# Nanobody design against an Actinoplanes universal stress protein

Target, a universal stress protein from Actinoplanes (possibly one domain of it): MISSRVVLCGVDGSTTSLRAAMYAAGIARRERCRLVVAYVIAPGPFEWAVMGGGGLLAQLRAELSRTVEAEVRALVEDCPGTVTFVSRVGRPTDCLSAIADEVRADMVVVGVSRGWRRRCGVSVAAGLIRVGRWPVVVVP

Starting nanobody, numbered sequentially along the chain: EVQLVESGGGQVETGGSLRLSCQASGSLLDFLLFAWFRQRPGKEREFVATISPRLGYTTYGSSVKGRFTISRDNAKSTVYLQMNSLKPEDTAVYYCYAYSGDYDSWGQGTQVTVSS

Structure prediction before any mutation:
């Protein structure tokens, strides 16, 4: 029996975020919850897209979203509950907060940033904790 | 950050073939996506092809589908673009692009010139 509870996992396509999705799927499997995986595309990495025009940006975002969805679904193939994939463009904390409200998430799972975001000191997990509306699981 | 070095560009006659290489300074498996883009003189940069190094999934721009093939060799940390049946409109600077999910990187580009 699948419960009405929802686990939300935020991913950015990095290997760390994919491990977070695997962990979130494990929680959803054990608790028999819905899993929502949100791919948030941060605007900063695509500065070159302004130079290439709007069509290039849309094509790249579509390809990235398709690729991330395929990788996530391969990782969570055996999850017994519904797995929903959504994508958004924007700041991760803002987007994940909005999605969590939309789906009425019972918890939010994110990975530890390992690359450029770590060096810049920005933490999605810290931002979600500061909002204070959901339990946050941070996967190393 | 990853360094990307393209090679294999040059001049070729219409109908000819070239293979572009993009050597990455680290493992391809650290990346969500590699892509080839091109820019013709005076035109916007346009999408050519993508590959997921982890899963091997590929996509192609409509103008090159059936003629170009993107591939990778994870052991050599290299992404390839095999370009067959080349046309004058394929003349462009070709750029390798990598996106980790966290950051991106561009190569310096390699010139491909297709003569009539």
């Amino acid at each position: 029996m699948i419960s009405s509870r929802v686990v939300l996992c935020g991913v950015d396509g990095s290997t760390t975020s994919l491990r977070a999705a695997m962990y979130a799927a494990g929680i959803a499997r054990r608790e028999r919850c819905r899993l929502v995986v949100a791919y948030v595309i941060a605007p900063g990495p695509f500065e070159w897209a302004v130079m290439g025009g709007g069509g290039l940006l849309a094509q790249l975002r579509a390809e990235l979203s398709r690729t991330v969805e395929a990788e996530v679904r391969a990782l969570v193939e055996d999850c017994p509950g519904t797995v929903t994939f959504v994508s958004r463009v924007g700041r991760p904390t803002d987007c994940l907060s909005a999605i969590a409200d939309e789906v009425r998430a019972d918890m939010v799972v994110v990975g530890v940033s390992r690359g450029w975001r770590r060096r810049c000191g920005v933490s999605v997990a810290a931002g979600l904790i500061r909002v204070g509306r959901w339990p946050v699981v941070v996967v190393p | 950050e990853v360094q990307l070095v393209e090679s294999g560009g040059g001049q070729v006659e219409t109908g000819g073939s070239l293979r572009l290489s993009c050597q990455a300074s680290g493992s391809l498996l650290d990346f969500l996506l590699f892509a080839w883009f091109r820019q013709r003189p005076g035109k916007e940069r346009e999408f050519v092809a993508t590959i997921s190094p982890r899963l091997g999934y590929t996509t192609y721009g409509s103008s090159v589908k059936g003629r170009f093939t993107i591939s990778r060799d994870n052991a050599k940390s290299t992404v390839y673009l095999q370009m067959n049946s080349l046309k004058p409109e394929d003349t462009a600077v070709y750029y390798c692009y990598a996106y980790s999910g966290d950051y991106d990187s561009w190569g310096q580009g390699t010139q491909v010139t297709v003569s009539s």

All structures here are models, and every effect on binding is predicted from them rather than measured.

## The CDR loops and their polar contacts

The first candidate carries S52I in the binder's CDR2, and predicted binding is sharply reduced. Serine donates a hydrogen bond to target E71, whereas with isoleucine the model finds no convincing way to dock the binder. The lost hydroxyl or the added bulk could be responsible. The starting design remains the incumbent, the best design so far.

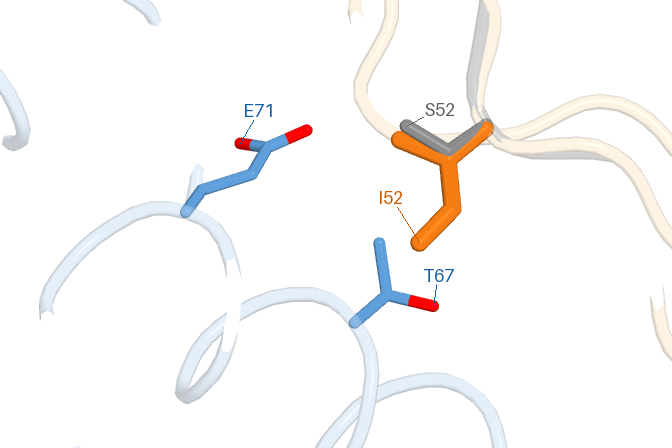
S52I laid onto the earlier pose near target T67 and E71, with the old side chain gray, the new one orange and target residues blue. Throughout, dashed lines are the polar contacts of just the one model drawn; the text counts only contacts that most of the models share.

Combining L32F in CDR1 with D104R in CDR3 is computed to be highly unfavorable. In the incumbent, binder L32 rests against L64, T67 and V68 of a target helix, and binder D104 hydrogen-bonds to target W48. The candidate has no reliable pose, so the effects of the larger ring and the reversed charge cannot be separated.

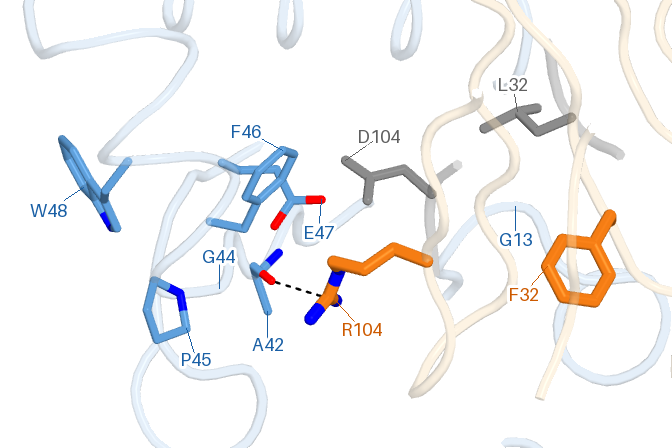
D104R and L32F, with target G13, A42 and G44 through W48.

With Y97N and D102S, both in CDR3, the nanobody is far less likely to bind, by the model. Binder Y97 covers target W48 and L60, while binder D102 hydrogen-bonds to the backbone of target G115 but lies near the like-charged target D12. Removing that repulsion might seem useful, yet the pair also gives up a nonpolar surface, and no dependable complex emerges.

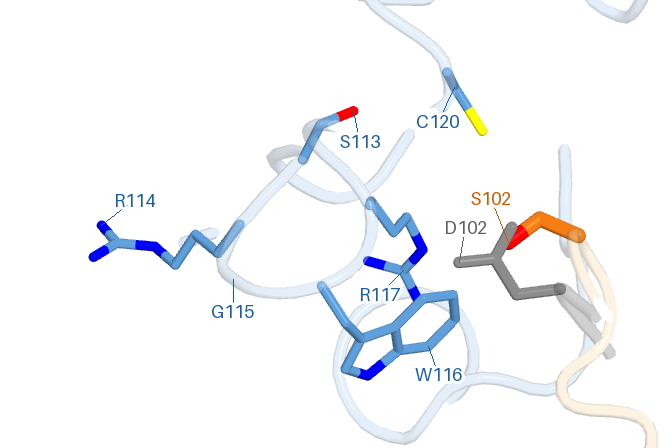
D102S, with target S113 through R117 and C120.

R54D in CDR2 is expected to hurt badly. The arginine forms a salt bridge with target E71 and a hydrogen bond to the backbone of target G13. Aspartate is shorter and would face E71 with the same charge, which plausibly explains why the model can no longer place the binder with any certainty.

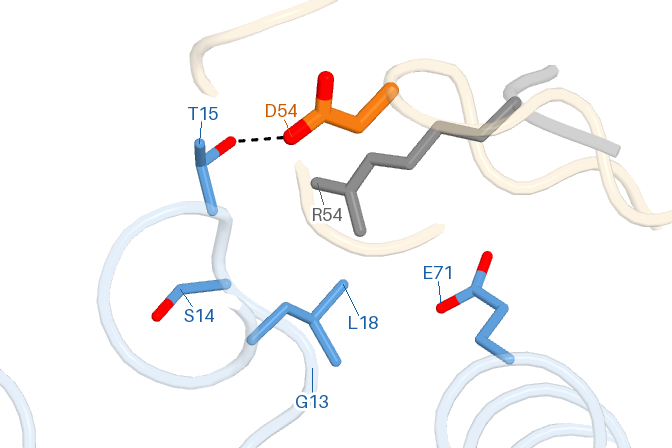
R54D, with target G13, S14, T15, L18 and E71.

## The nonpolar side chains of CDR3 and CDR1

Y97L leaves predicted binding essentially unchanged. Leucine keeps the tyrosine's contact with target W48 but no longer reaches L60. Elsewhere, binder E1 gains a salt bridge with target R119, and binder D102 a backbone hydrogen bond with target W116. An aliphatic side chain appears adequate at 97, but it offers no advantage and the incumbent keeps tyrosine.

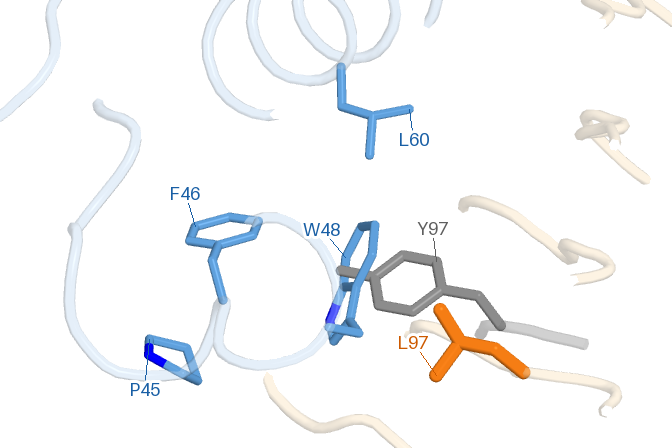
Y97L, with target P45, F46, W48 and L60.

The next candidate pairs L32F with D104E, and predicted binding falls steeply. No trustworthy pose is left to preserve the leucine's helix contacts or the aspartate's hydrogen bond to target W48. Because glutamate retains the negative charge, suspicion leans toward the phenylalanine shared with the earlier pair, though neither substitution is tested alone.

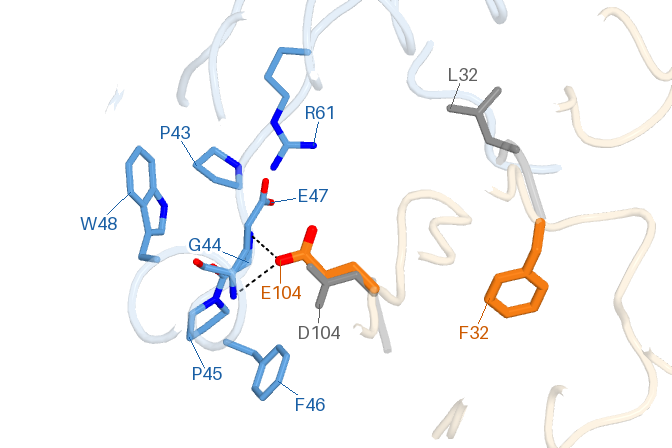
D104E and L32F, with target P43 through W48 and R61.

L32R alone is computed to be strongly unfavorable. The arginine leaves the leucine's site on target L64, T67 and V68, instead lying against target G13 and hydrogen-bonding to the D12 backbone. The bond from binder D104 to target W48 also disappears. A new polar contact seems a poor exchange for nonpolar packing against the helix, and the starting design stays the incumbent.

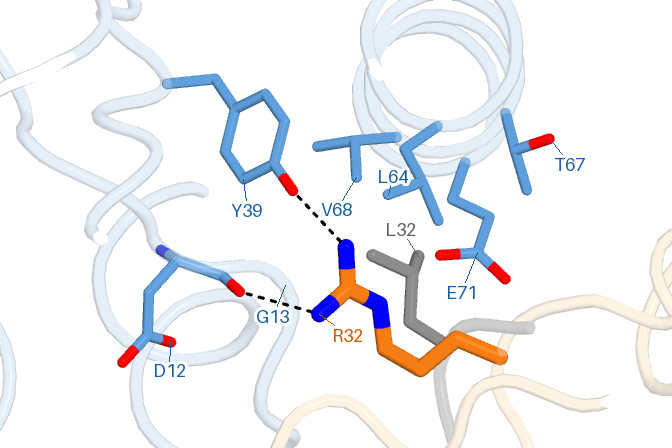
L32R, with target D12, G13, Y39, L64, T67, V68 and E71.

## Around the target's D12–S14 loop

G101A in CDR3 improves predicted binding. Glycine only grazes target D12, G13, S14 and R117, while alanine's methyl group sits against D12 and S14. It probably fills a small gap, and it may also limit the flexibility of CDR3. The gain comes despite losing the hydrogen bond between binder D104 and target W48, suggesting that this bond is dispensable. This candidate becomes the incumbent.

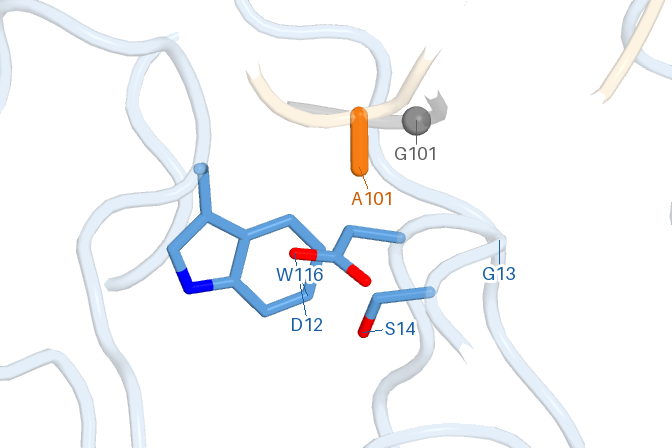
G101A, with target D12, G13, S14 and W116.

Adding L32F and R54Y makes the nanobody much less likely to bind, by the model. The pose shifts, leaving the phenylalanine without a lasting target contact. The tyrosine meets target T15 and L75 and makes a backbone hydrogen bond with E71, but the arginine's salt bridge is gone. Binder framework residues F37 and F47 gain contacts, while binder L55, T59 and A101 lose theirs with target A70, E63 and S14, respectively. Both substitutions are dropped.

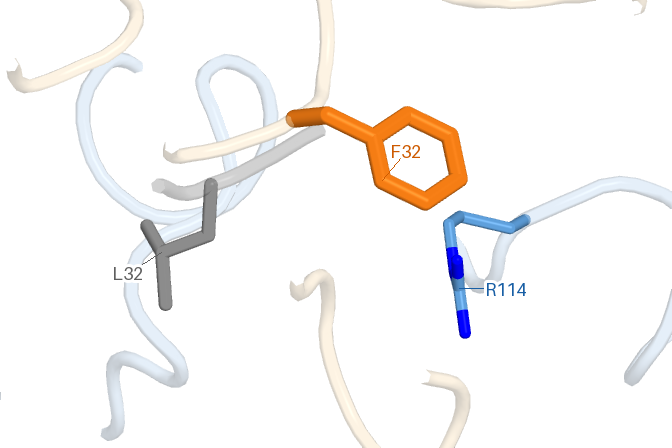
L32F, with the old binder laid onto the new pose and target R114 drawn.

R54A together with Y99Q in CDR3 greatly reduces predicted binding, and the model settles on no credible pose. Alanine cannot reproduce the arginine's bonds to target E71 and G13. Glutamine replaces a tyrosine that lies against target L64 and R117 and hydrogen-bonds to the latter. The result fits the other replacements of binder R54, although Y99Q may contribute.

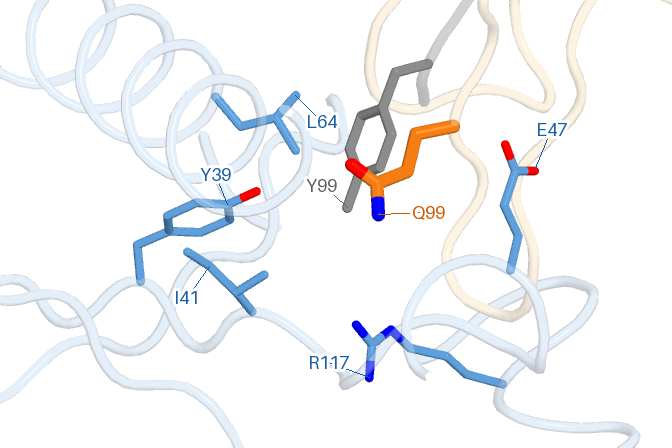
Y99Q, with target Y39, I41, E47, L64 and R117.

## The target's E63–E71 helix and neighboring loops

L55A in CDR2 and Y103M in CDR3 are together expected to hurt. Binder L55 covers target A70 and E71, whereas alanine only brushes E71. Position 103 has little contact with target R117 as either tyrosine or methionine, and binder A101 loses its contact with target S14. Reduced coverage of the helix is a plausible cause, though the pair does not isolate it.

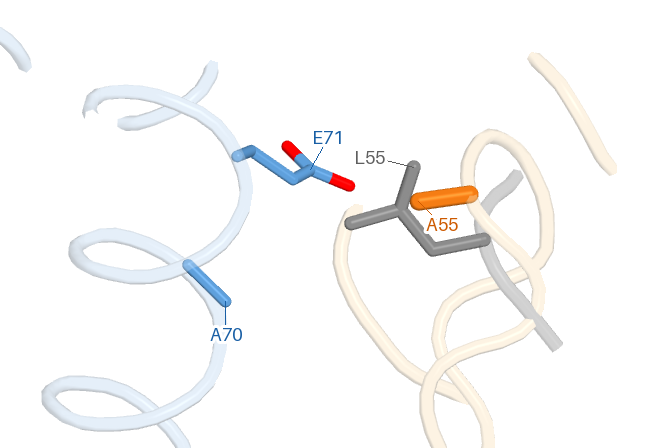
L55A, with target A70 and E71.

Predicted binding drops markedly with S52W. In this incumbent the serine makes only glancing contact with target T67 and E71, and tryptophan presses against both. Binder D102 and W106 also gain contacts, with target G115 and W48, but binder L32 loses target L64 and V68. The large ring may wedge CDR1 away from the helix. Together with S52I, this suggests that small size matters at 52.

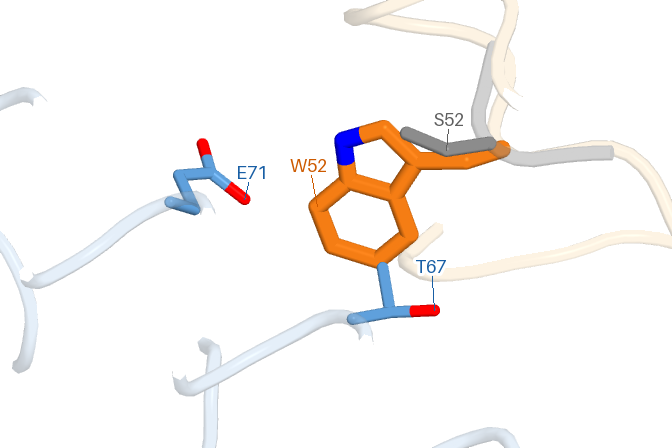
S52W, with target T67 and E71.

Y99V is computed to be roughly neutral. Valine retains the contact with target L64 but gives up the tyrosine's packing and hydrogen bond with target R117. Meanwhile binder T50 comes against target E63, and binder D104 against target W48. The nonpolar contact with L64 may be the more useful part of this position's role. The incumbent, with G101A as its only change, stands.

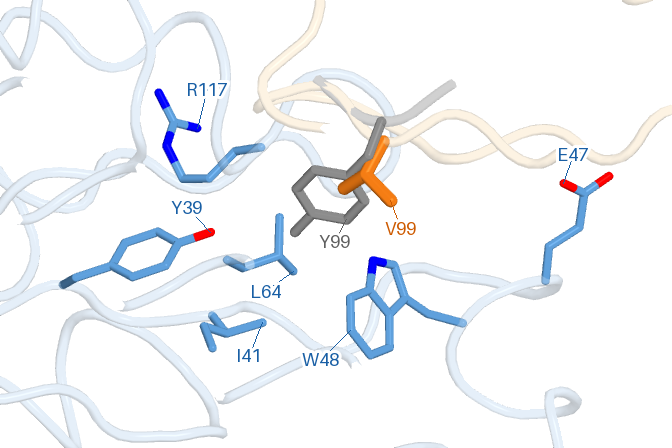
Y99V, with target Y39, I41, E47, W48, L64 and R117.

With Y57R in CDR2 and A101P in CDR3, the nanobody is more likely to bind, by the model. The tyrosine rests on target A70, whereas the arginine forms a salt bridge with target E63, hydrogen-bonds to T67 and lies along R66, despite their like charges. Proline keeps the alanine's contacts with target D12 and S14 and adds G13. Either substitution could supply the gain, and both pass into the new incumbent.

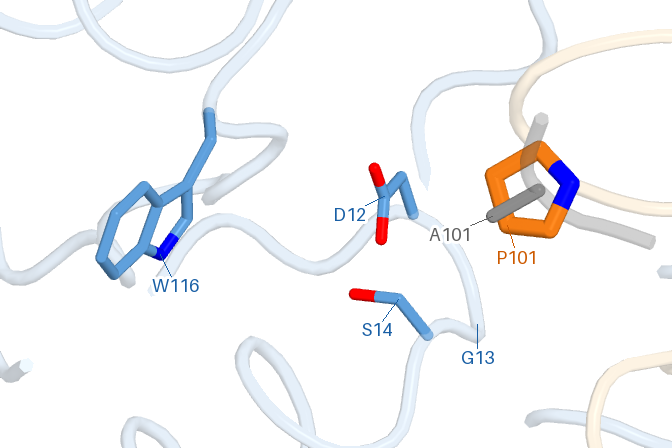
A101P, with target D12, G13, S14 and W116.

L32M combined with T59S in CDR2 is expected to hurt severely. The incumbent has binder L32 against target L64, T67 and V68, and binder T59 against target E63, but the candidate cannot be positioned reliably. Both changes are chemically mild: methionine is longer and more flexible than leucine, and serine lacks threonine's methyl. The contacts do not show which matters.

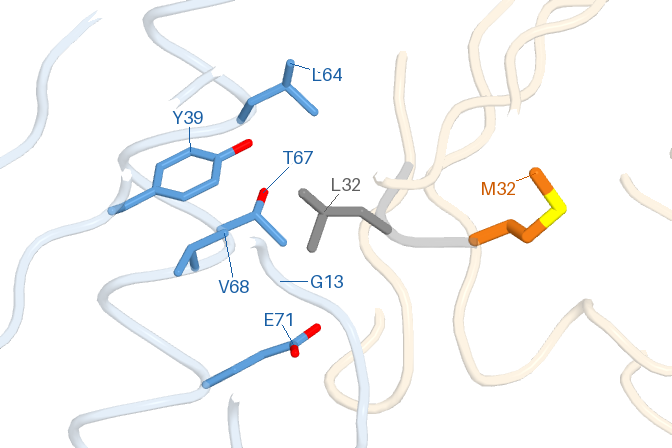
L32M laid onto the earlier pose, with target G13, Y39, L64, T67, V68 and E71.

For L32I with P101A, predicted binding is improved. Isoleucine holds the leucine's contacts with target L64, T67 and V68 and also reaches G13. The restored alanine gives up the proline's contact with G13 but touches target D12, S14 and G115 and forms a backbone-to-backbone hydrogen bond with R117. Unlike proline, alanine has an amide hydrogen and permits more backbone conformations, which may help. Binder framework residue R45 also meets target L56. Credit cannot be divided between the substitutions, and this candidate, still carrying R57, becomes the incumbent.

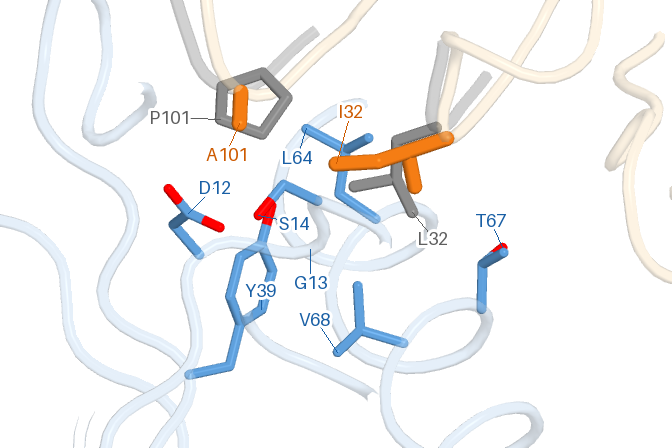
L32I and P101A, with target D12, G13, S14, Y39, L64, T67 and V68.

The pair S52R and Y97T is computed to be unfavorable. Where serine hardly meets the helix, arginine forms a salt bridge with target E63 and both hydrogen-bonds to and leans on T67. However, the pose shifts: binder R57 loses its own bridge to E63, binder T59 leaves E63, and binder R45 leaves target L56. The new bridge thus seems only to replace an existing one. Threonine at 97 makes no stable contact, where tyrosine covers target M51 and L60. The incumbent is kept.

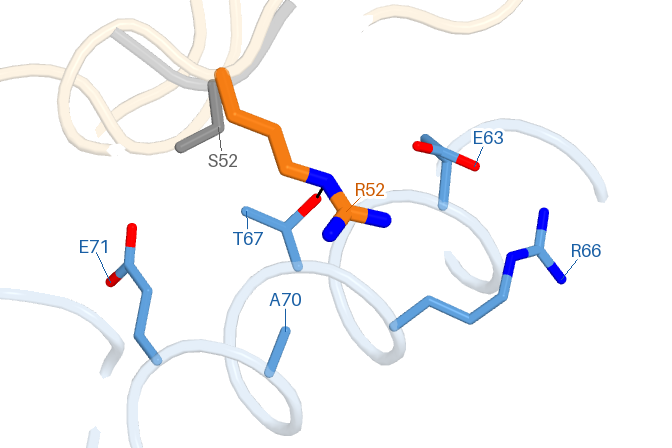
S52R, with target E63, R66, T67, A70 and E71.

I32S reduces predicted binding by a wide margin. Serine only skims target G13, L64 and T67 and misses V68, all of which isoleucine contacts. Binder D102 gains target G115, but the binder's R57 salt bridge to E63 is lost, as are the contacts of binder R45 and W106 with target L56 and V50. A small polar side chain probably leaves this site underfilled and loosens the wider interface, so isoleucine stays.

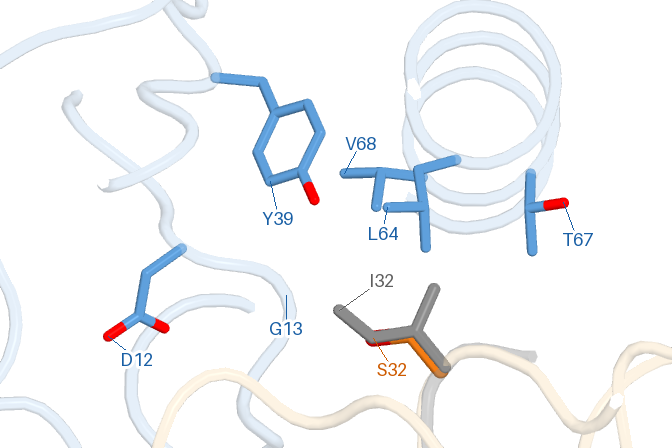
I32S, with target D12, G13, Y39, L64, T67 and V68.

## The interface as a whole

The best design carries L32I, Y57R and G101A. Its predicted binding is greatly improved over the start, and its interface is modelled with confidence.

Final sequence: EVQLVESGGGQVETGGSLRLSCQASGSLLDFILFAWFRQRPGKEREFVATISPRLGRTTYGSSVKGRFTISRDNAKSTVYLQMNSLKPEDTAVYYCYAYSADYDSWGQGTQVTVSS

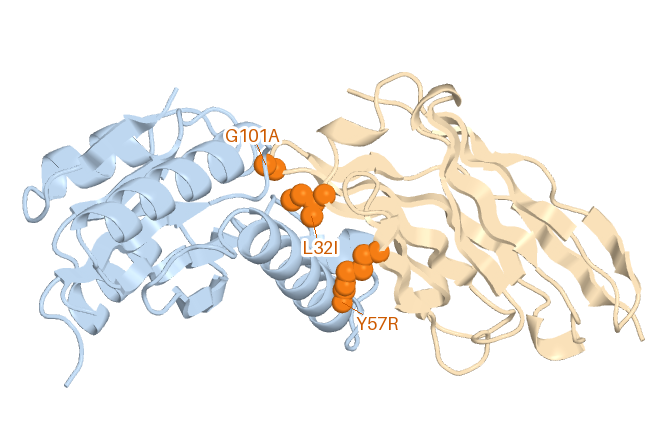
The final complex, with the target pale blue, the binder pale orange and side chains that differ from the start as orange spheres.

The predictions favor a branched aliphatic side chain, isoleucine or leucine, at binder position 32, seated on target L64, T67 and V68. Along the same helix they favor arginine at binder 54, paired with target E71 and the G13 backbone. The best design also has binder R57 paired with target E63 and binder L55 covering A70 and E71, though neither is tested alone.

In CDR3, alanine is favored over glycine at 101, beside target D12 and S14, and proline also appears to fit. Positions 97 and 99 seem to need nonpolar surface, facing target M51 and L60 and target L64, respectively, with leucine at 97 and valine at 99 tolerated in earlier designs. The final model also holds target R117 through backbone hydrogen bonds from binder S100, A101 and Y103 and a salt bridge from D104. Binder framework residues F37, R45, F47 and W106 cover target V50, M51 and L56.

The predictions argue against enlarging binder S52, removing the positive charge at 54, or placing a charged or small polar residue at 32. Phenylalanine and methionine at 32, and polar replacements at 97 and 99, are also suspect, although they appear only in paired substitutions. Above all, they disfavor new contacts gained at the cost of the binder's existing hold on the target's E63–E71 helix.